The binder covers a mostly stranded face of the target. M6, I8, V33, L73 and M75 supply greasy patches there, N34 and T36 offer backbone for hydrogen bonding, and K35, K45, D102 and K104 add charge. Loop residues L106, E111, Y113 and Y128 edge the site. The target is a single-stranded DNA-binding protein from Chloroflexota, one of a family that coats exposed single strands of DNA. No laboratory measurement was used: the structures and the binding effects alike are computational predictions.

Target sequence: MYQQIMIIGNVGRDPETRQTAGGATVCSFSVAVNKTWTDRQSGEKRQQTTWFRISAWRQLGEICSQYVRKGMLIMVAGEIDAQAYMGNDGTPRATLEITARDVKFLSSRGETYAMGDDYENEGGYGGYQQGGSEDDIPF

Starting binder sequence: SFFLSPEEIRQVLQALAQQNGMSVERVRRLFASALRSSSPAALLRMSYDDFRRIFREVAGGDEADDFDQDQLARQLYAIVRNYVEQLS

The starting binder, a small helical protein, laid two helices on this face. In helix 1, V12, A15, L16 and Q19 met the strands; in helix 5, Q71, Q75, I79, R81 and N82 did much of the work. It was the first parent sequence.

## Candidate 1: positions 16 and 74

The edits were L16->M+R74->A. In the parent sequence, L16 in helix 1 packed against target I8, and R74 in helix 5 grazed target D118. When both edits were put into the binder, affinity for the target was predicted to fall. The model gave no trustworthy placement for M16 or A74, so the contacts don't explain the drop. The parent sequence stayed.

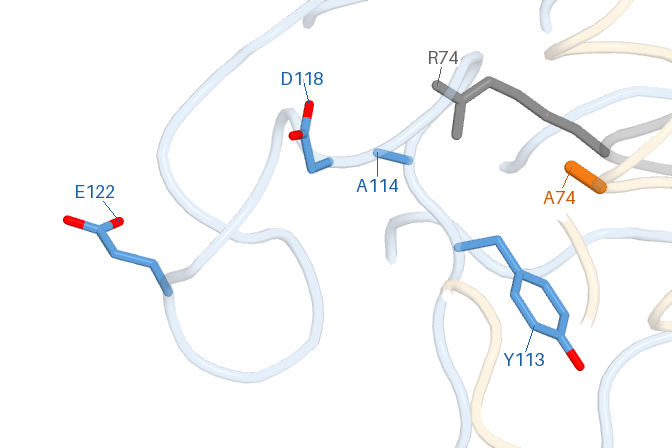
Close-up of R74->A, with the old side chain gray, the new one orange and target residues Y113, D118 and E122 among those in blue. The close-ups each come from a single predicted structure, whose polar contacts are dashed; the text counts only contacts that most of the models share.

## Candidate 2: positions 75, 78 and 81

All three edits, Q75->I+A78->N+R81->E, fell in helix 5. Q75 and A78 had rested on target L73, while R81 formed a salt bridge with target E111. With these edits, the binder's predicted hold on the target loosened greatly. The new side chains could not be placed reliably. E81 would set a negative charge near E111, a likely contributor, though the other two edits were not separated from it. The parent sequence stayed.

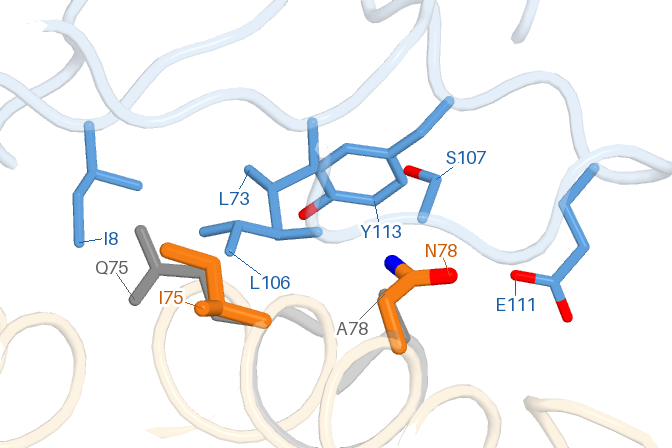
A78->N and Q75->I laid onto the earlier design's pose, with target L73, L106 and S107 among the residues drawn.

## Candidate 3: positions 2, 15 and 19

Next came F2->M+A15->I+Q19->W. F2, in the first loop, packed against target Y67, M72, F105 and R109. A15 sat on target I8, and the side chain of Q19 hydrogen-bonded to I8's backbone. Binding-wise, the variant was predicted to be improved. M2 kept Y67 and F105, I15 reached M6 as well as I8, and W19 moved to V33 and K35. The extra greasy surface of I15 probably helped, but the three edits came together. This became the parent sequence.

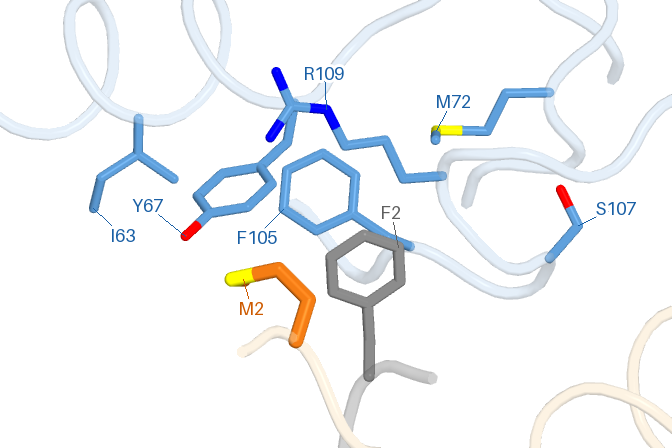
Close-up of F2->M beside target Y67, M72, F105 and R109.

## Candidate 4: positions 18, 19 and 70

Let's talk about Q18->D+W19->Q+D70->E. W19 had packed on target V33 and K35; Q18 and D70 had no steady contact. Together, the edits were predicted to help binding to the target. Q19 recovered its hydrogen bond to I8's backbone and also paired backbone to backbone with T36. D18 brushed K35, and E70 brushed Y125 and G126. The pose shifted: G21 gained a backbone pairing with T36, V12 traded L106 for I8, and E8 left K104 for a spot near like-charged D102. The polar bonding at Q19 may account for part of the gain. This became the parent sequence.

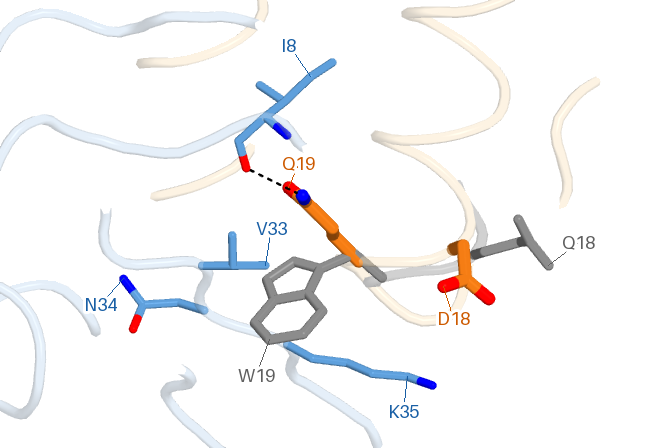
W19->Q and Q18->D, the old binder laid onto the new pose, near target I8, V33, N34 and K35.

## Candidate 5: positions 15 and 79

The edits were I15->W in helix 1 and I79->M in helix 5. I15 had packed on target M6 and I8, and I79 on target L106. When I15->W+I79->M went into the binder, affinity for the target was predicted to fall sharply. Neither new residue had a dependable position. Tryptophan is much bulkier than isoleucine and may have been too large for the space by M6 and I8, but I79->M could also have contributed. The parent sequence stayed.

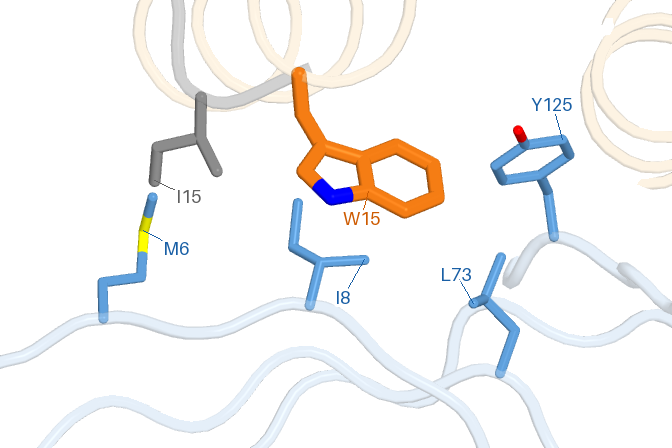
Close-up of I15->W with target M6, I8, L73 and Y125.

## Candidate 6: positions 20, 70 and 74

This candidate carried N20->Y+E70->M+R74->F. N20, near the end of helix 1, lightly touched target T36. E70 grazed Y125 and G126, and R74 had no lasting contact. With these edits, the predicted hold of the binder on the target loosened greatly. The model was not sure where the new side chains went, and the contacts at stake were too slight to explain so large a loss. The parent sequence stayed.

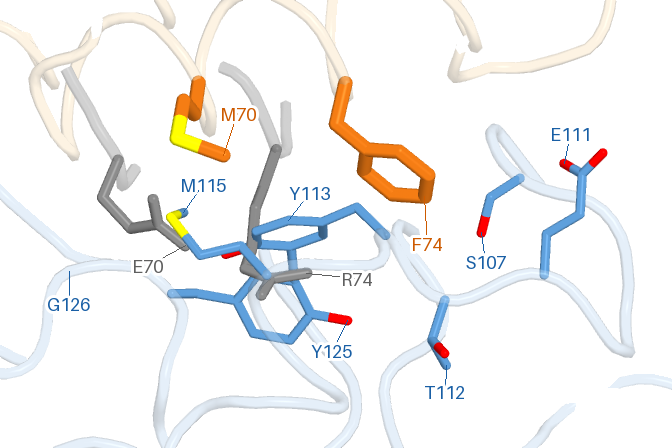
Close-up of R74->F and E70->M, with target Y113, Y125 and G126 among the residues drawn.

## Candidate 7: positions 74, 77 and 81

Helix 5 took R74->G+Y77->Q+R81->V. R81 packed on target E111 and held a salt bridge with it, Y77 skimmed the same residue, and R74 touched nothing steadily. Binding-wise, the variant was predicted to be impaired. V81 only skimmed S108, while G74 and Q77 had no steady partner. The pose shifted, and E85 gained a hydrogen bond to S108. Uncharged valine cannot pair with E111, which probably cost some affinity. The parent sequence stayed.

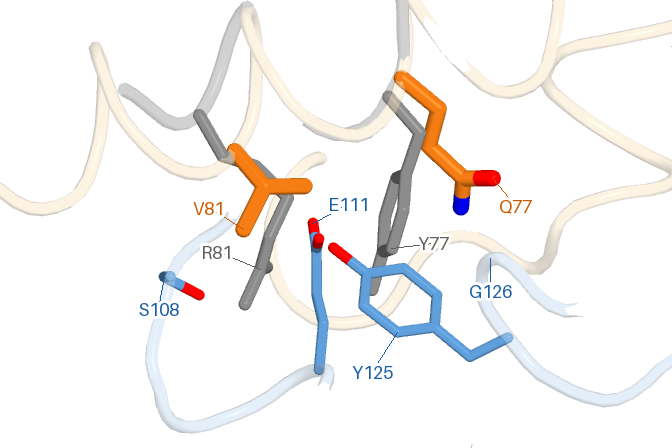
Close-up of R81->V and Y77->Q near target S108, E111, Y125 and G126.

## Candidate 8: positions 2, 19 and 75

Let's talk about M2->A+Q19->N+Q75->L. M2 packed on target Y67 and F105, Q19 bonded to the backbones of I8 and T36, and Q75 lay on L73. The prediction was that these edits hurt binding badly. No confident arrangement emerged for any of the three. Asparagine is shorter than glutamine and may not have reached I8's backbone, though the other edits could matter as much. The parent sequence stayed.

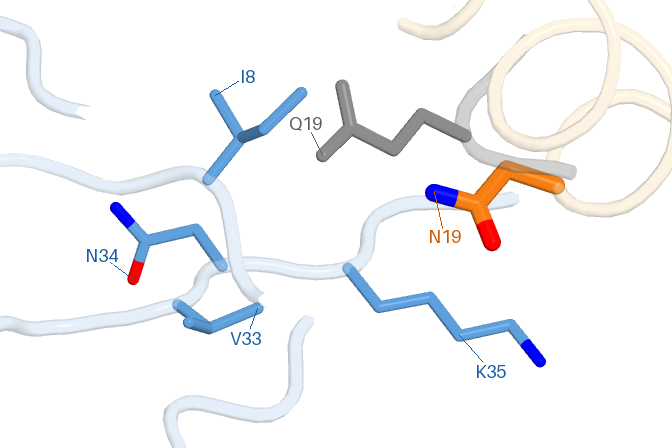
Close-up of Q19->N with target I8, V33, N34 and K35.

## Candidate 9: positions 12 and 15

Helix 1 received V12->Y+I15->Q. V12 had packed on target I8 and M75, and I15 on target M6 and I8. When the pair was put into the binder, affinity for the target was predicted to fall steeply. The new residues had no reliable placement. Tyrosine's bulk may not have suited position 12, and glutamine put a polar group where isoleucine had met greasy neighbors; the two effects were not separated. The parent sequence stayed.

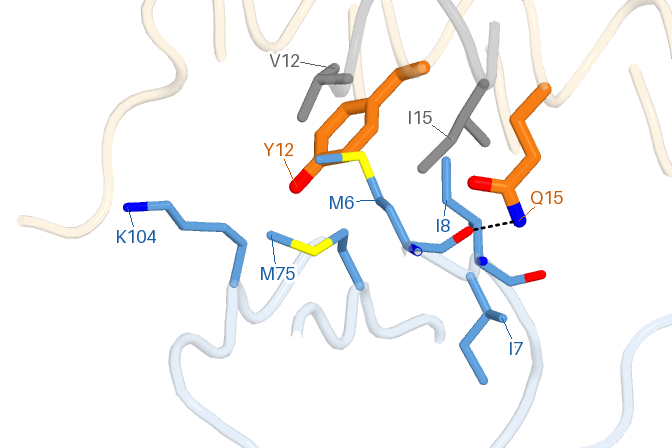
Close-up of V12->Y and I15->Q with target M6, I7, I8, M75 and K104.

## Candidate 10: positions 2, 3 and 19

The edits were M2->L+F3->L+Q19->R. M2 met target Y67 and F105, F3 lightly touched K104, and Q19 bonded to the backbones of I8 and T36. With all three, the predicted hold on the target loosened greatly. L2 kept its neighbors, L3 lost its light touch, and R19 packed on K35 without either of Q19's hydrogen bonds. In the shifted pose, G21 also lost its pairing with T36, while E8 returned to K104. Placing arginine beside positively charged K35 was probably unfavorable. The parent sequence stayed.

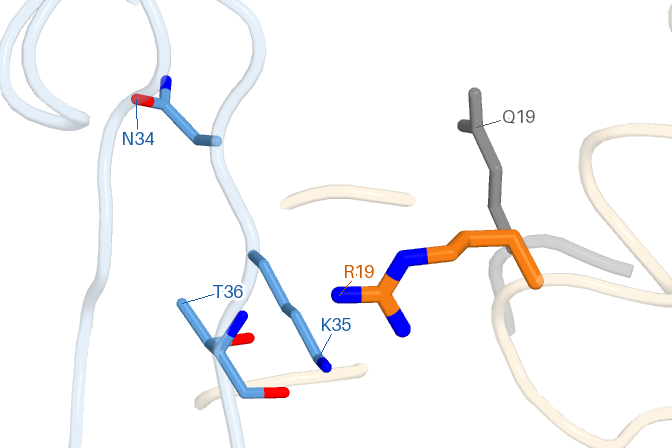
Q19->R, the old binder laid onto the new pose, near target N34, K35 and T36.

## Candidate 11: positions 11, 15 and 71

Here the edits were Q11->E+I15->L+Q71->M. Q11 packed on target M6, I15 on M6 and I8, and the side chain of Q71 hydrogen-bonded to N34's backbone. Binding-wise, the variant was predicted to be severely impaired. E11 and L15 kept their neighbors, but M71 only packed against N34, and V12 lost M75 as the pose moved. Methionine cannot replace glutamine's hydrogen bond, a likely part of the loss. The parent sequence stayed.

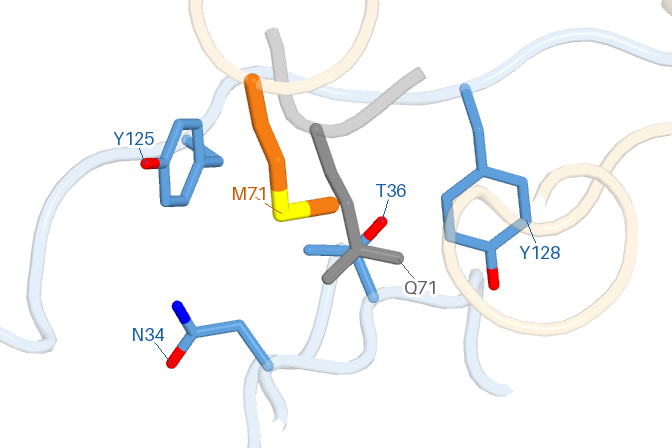
Close-up of Q71->M with target N34, T36, Y125 and Y128.

## Candidate 12: positions 70 and 71

Let's talk about E70->Y+Q71->L, neighbors at the start of helix 5. E70 grazed target Y125 and G126, and Q71 held its hydrogen bond to N34's backbone. Together they were predicted to hurt binding greatly. Neither replacement could be positioned with confidence. Leucine, like methionine, has no side-chain group to make that hydrogen bond, which probably mattered, though E70->Y was not tested apart. The parent sequence stayed.

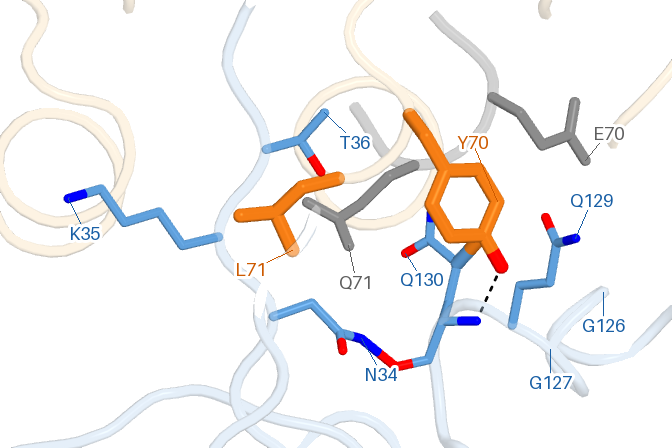
Close-up of Q71->L and E70->Y with target N34, K35, T36 and G126 among the residues drawn.

## Candidate 13: positions 18 and 77

The edits were D18->E+Y77->R. D18 brushed target K35, and Y77 brushed target E111. When both went into the binder, affinity for the target was predicted to fall. E18 lost K35, while R77 still skimmed E111. The pose shifted: G21 lost its backbone pairing with T36, but V12 gained L106, I79 gained L73, and N82 bonded to F105's backbone. With gains outnumbering losses, the contacts don't explain the result. The parent sequence stayed.

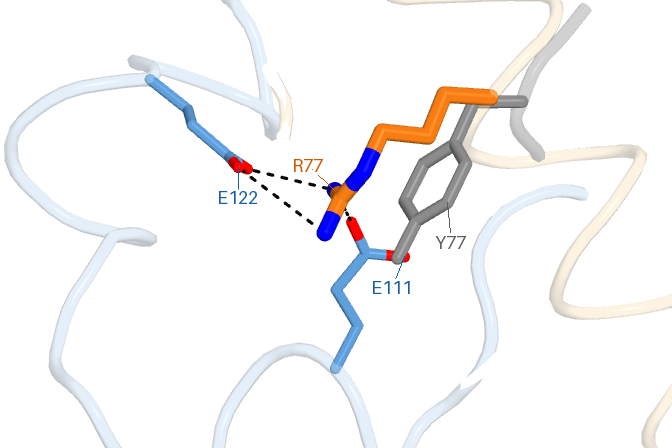
Close-up of Y77->R with target E111 and E122.

## Candidate 14: positions 12, 15 and 68

This candidate carried V12->A+I15->V+D68->F. V12 packed on target I8 and M75, I15 on M6 and I8, and D68, in the loop before helix 5, had no steady contact. With these edits, the predicted hold of the binder on the target was about unchanged. A12 kept only M75, V15 kept both neighbors, and F68 packed on T36 and K45. D65 gained a salt bridge with K45, while Q75 lost L73 and I79 lost L106. Gains and losses may have offset each other. The parent sequence stayed.

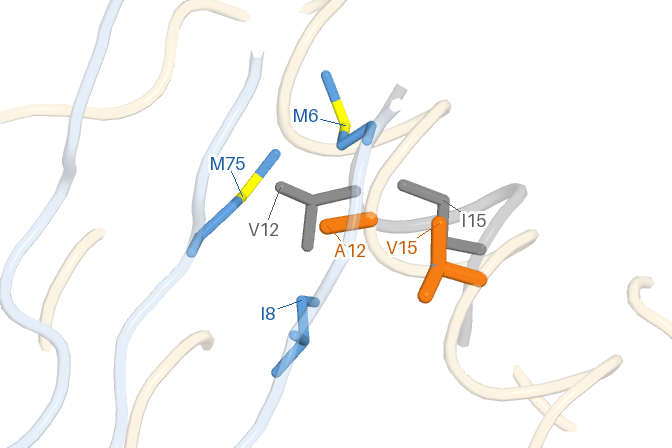
Close-up of V12->A and I15->V with target M6, I8 and M75.

## Candidate 15: positions 1, 3 and 12

The edits were S1->Y+F3->R+V12->L. S1's backbone hydrogen-bonded to target K104, F3 grazed that lysine, and V12 packed on I8 and M75. Binding-wise, the variant was predicted to be impaired. Y1 packed on L60, I63 and F105, R3's backbone bonded to K104, and L12 added L106; I79 lost L106. More contact did not bring a better prediction. Leucine's extra size at position 12 may have been unwelcome, but nothing isolated it. The parent sequence stayed.

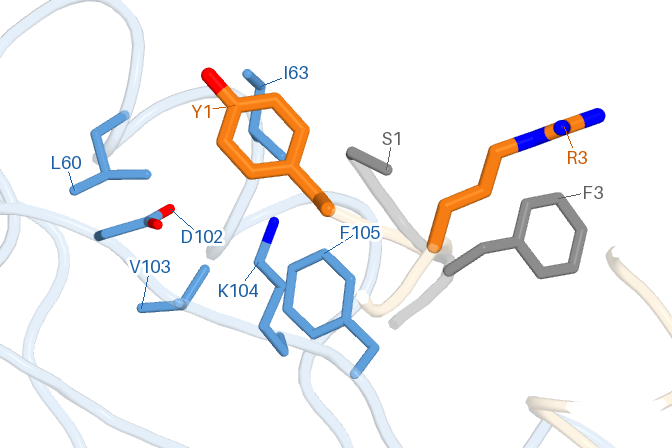
Close-up of S1->Y and F3->R with target L60, I63, K104 and F105 among the residues drawn.

## Candidate 16: positions 12 and 78

Let's talk about V12->A+A78->G. V12 packed on target I8 and M75, and A78, in helix 5, packed on target S107. The pair was predicted to help binding to the target by a large margin. A12 kept M75 but not I8, G78 only brushed L106, and I79 lost L106. Fewer contacts don't explain so large a gain; smaller side chains may have let the helices sit better, but that is a guess, and the two edits were not separated. This became the parent sequence.

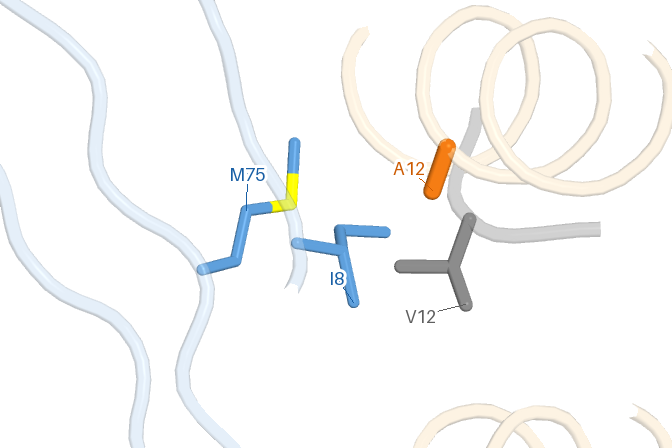
Close-up of V12->A with target I8 and M75.

## Candidate 17: positions 2, 74 and 78

The edits were M2->A+R74->K+G78->V. In the new parent sequence, M2 skimmed target K104, R74 packed on Y113, and G78 brushed L106. When the three were put into the binder, affinity for the target was predicted to fall sharply. A2 skimmed F105, K74 lost Y113, and V78 packed on L73, L106 and S107. E8 gained K104, but A12 lost M75. The loss of Y113 probably hurt, though V78's added bulk may have too. The parent sequence stayed.

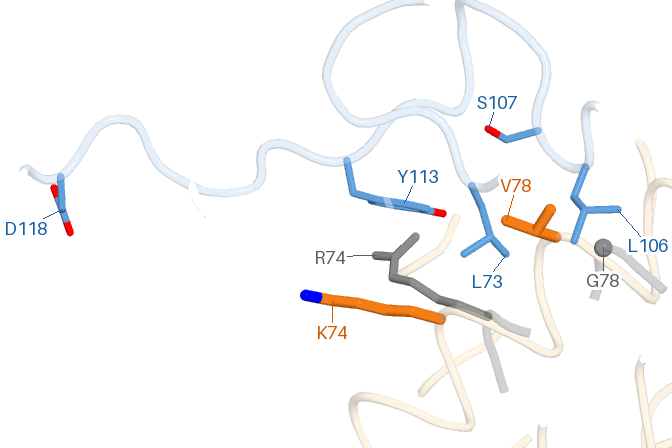
Close-up of R74->K and G78->V with target L73, L106, S107, Y113 and D118.

## Candidate 18: positions 18, 19 and 74

The edits were D18->Y+Q19->I+R74->W. D18 brushed target K35, Q19 bonded to the backbones of I8 and T36 and packed on V33, and R74 packed on Y113. With these edits, the predicted hold on the target was about unchanged. Y18 packed on K35. I19 kept the backbone pairing with T36 but lost the side-chain bond to I8. W74 hydrogen-bonded to N10 and packed on L73, S107, T112 and Y113. Tryptophan's broad aromatic surface may have made up for what I19 lost. The parent sequence stayed.

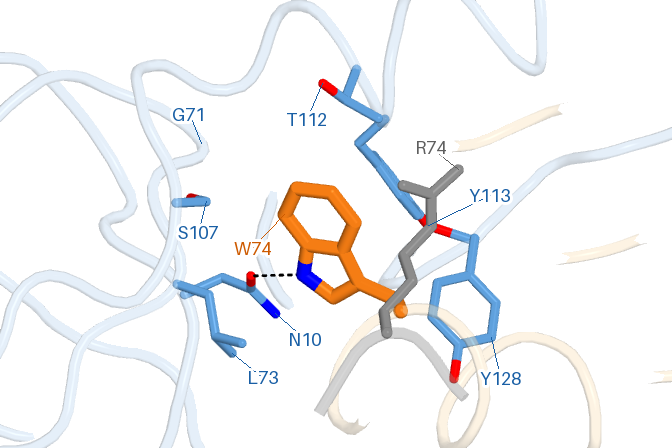
Close-up of R74->W with target N10, L73, T112 and Y113 among the residues drawn.

## The overall best

Candidate 16 remained the best design. Relative to the start it carried F2->M, V12->A, A15->I, Q18->D, D70->E and A78->G, with Q19 restored, and its predicted binding was far stronger.

Final binder sequence: SMFLSPEEIRQALQILADQNGMSVERVRRLFASALRSSSPAALLRMSYDDFRRIFREVAGGDEADDFDQEQLARQLYGIVRNYVEQLS

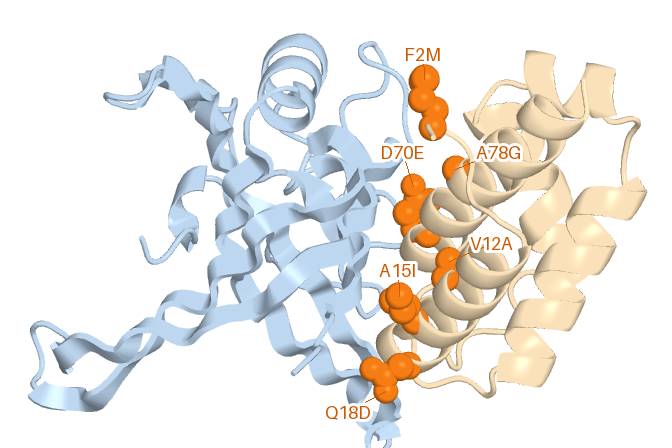
The whole final complex, target pale blue and binder pale orange, with the side chains that differ from the start as orange spheres.

## What this target wants from a binder

The predictions favored a helix 1 that set compact greasy side chains against the strands. Position 15 did best with isoleucine over M6 and I8; valine was tolerated in combination, while tryptophan, glutamine and leucine all appeared in much weaker candidates. Position 12 seemed to want something small by M75: alanine was in the best design, and leucine and tyrosine were in poorer ones.

Polar side chains were favored where the target's backbone was open to them. Glutamine at 71, bonding to N34, had no successful greasy replacement. Glutamine at 19, bonding to I8, was the choice in the best design, though tryptophan had appeared in an earlier improvement and isoleucine was tolerated alongside other edits. Asparagine and arginine there came with large losses.

In helix 5, position 74 favored arginine, or perhaps tryptophan, to cover Y113; alanine, glycine, phenylalanine and lysine all came in weaker candidates. Arginine at 81 suited E111 in earlier poses, and losing or reversing its charge went with weaker predictions. Position 78 seemed to favor glycine over asparagine or valine.

The things to avoid were bulk at 12 and 78, positive charge beside K35, negative charge beside E111, and greasy replacements for Q71. Most edits were tried in company, so these are leanings to test one at a time, not settled rules.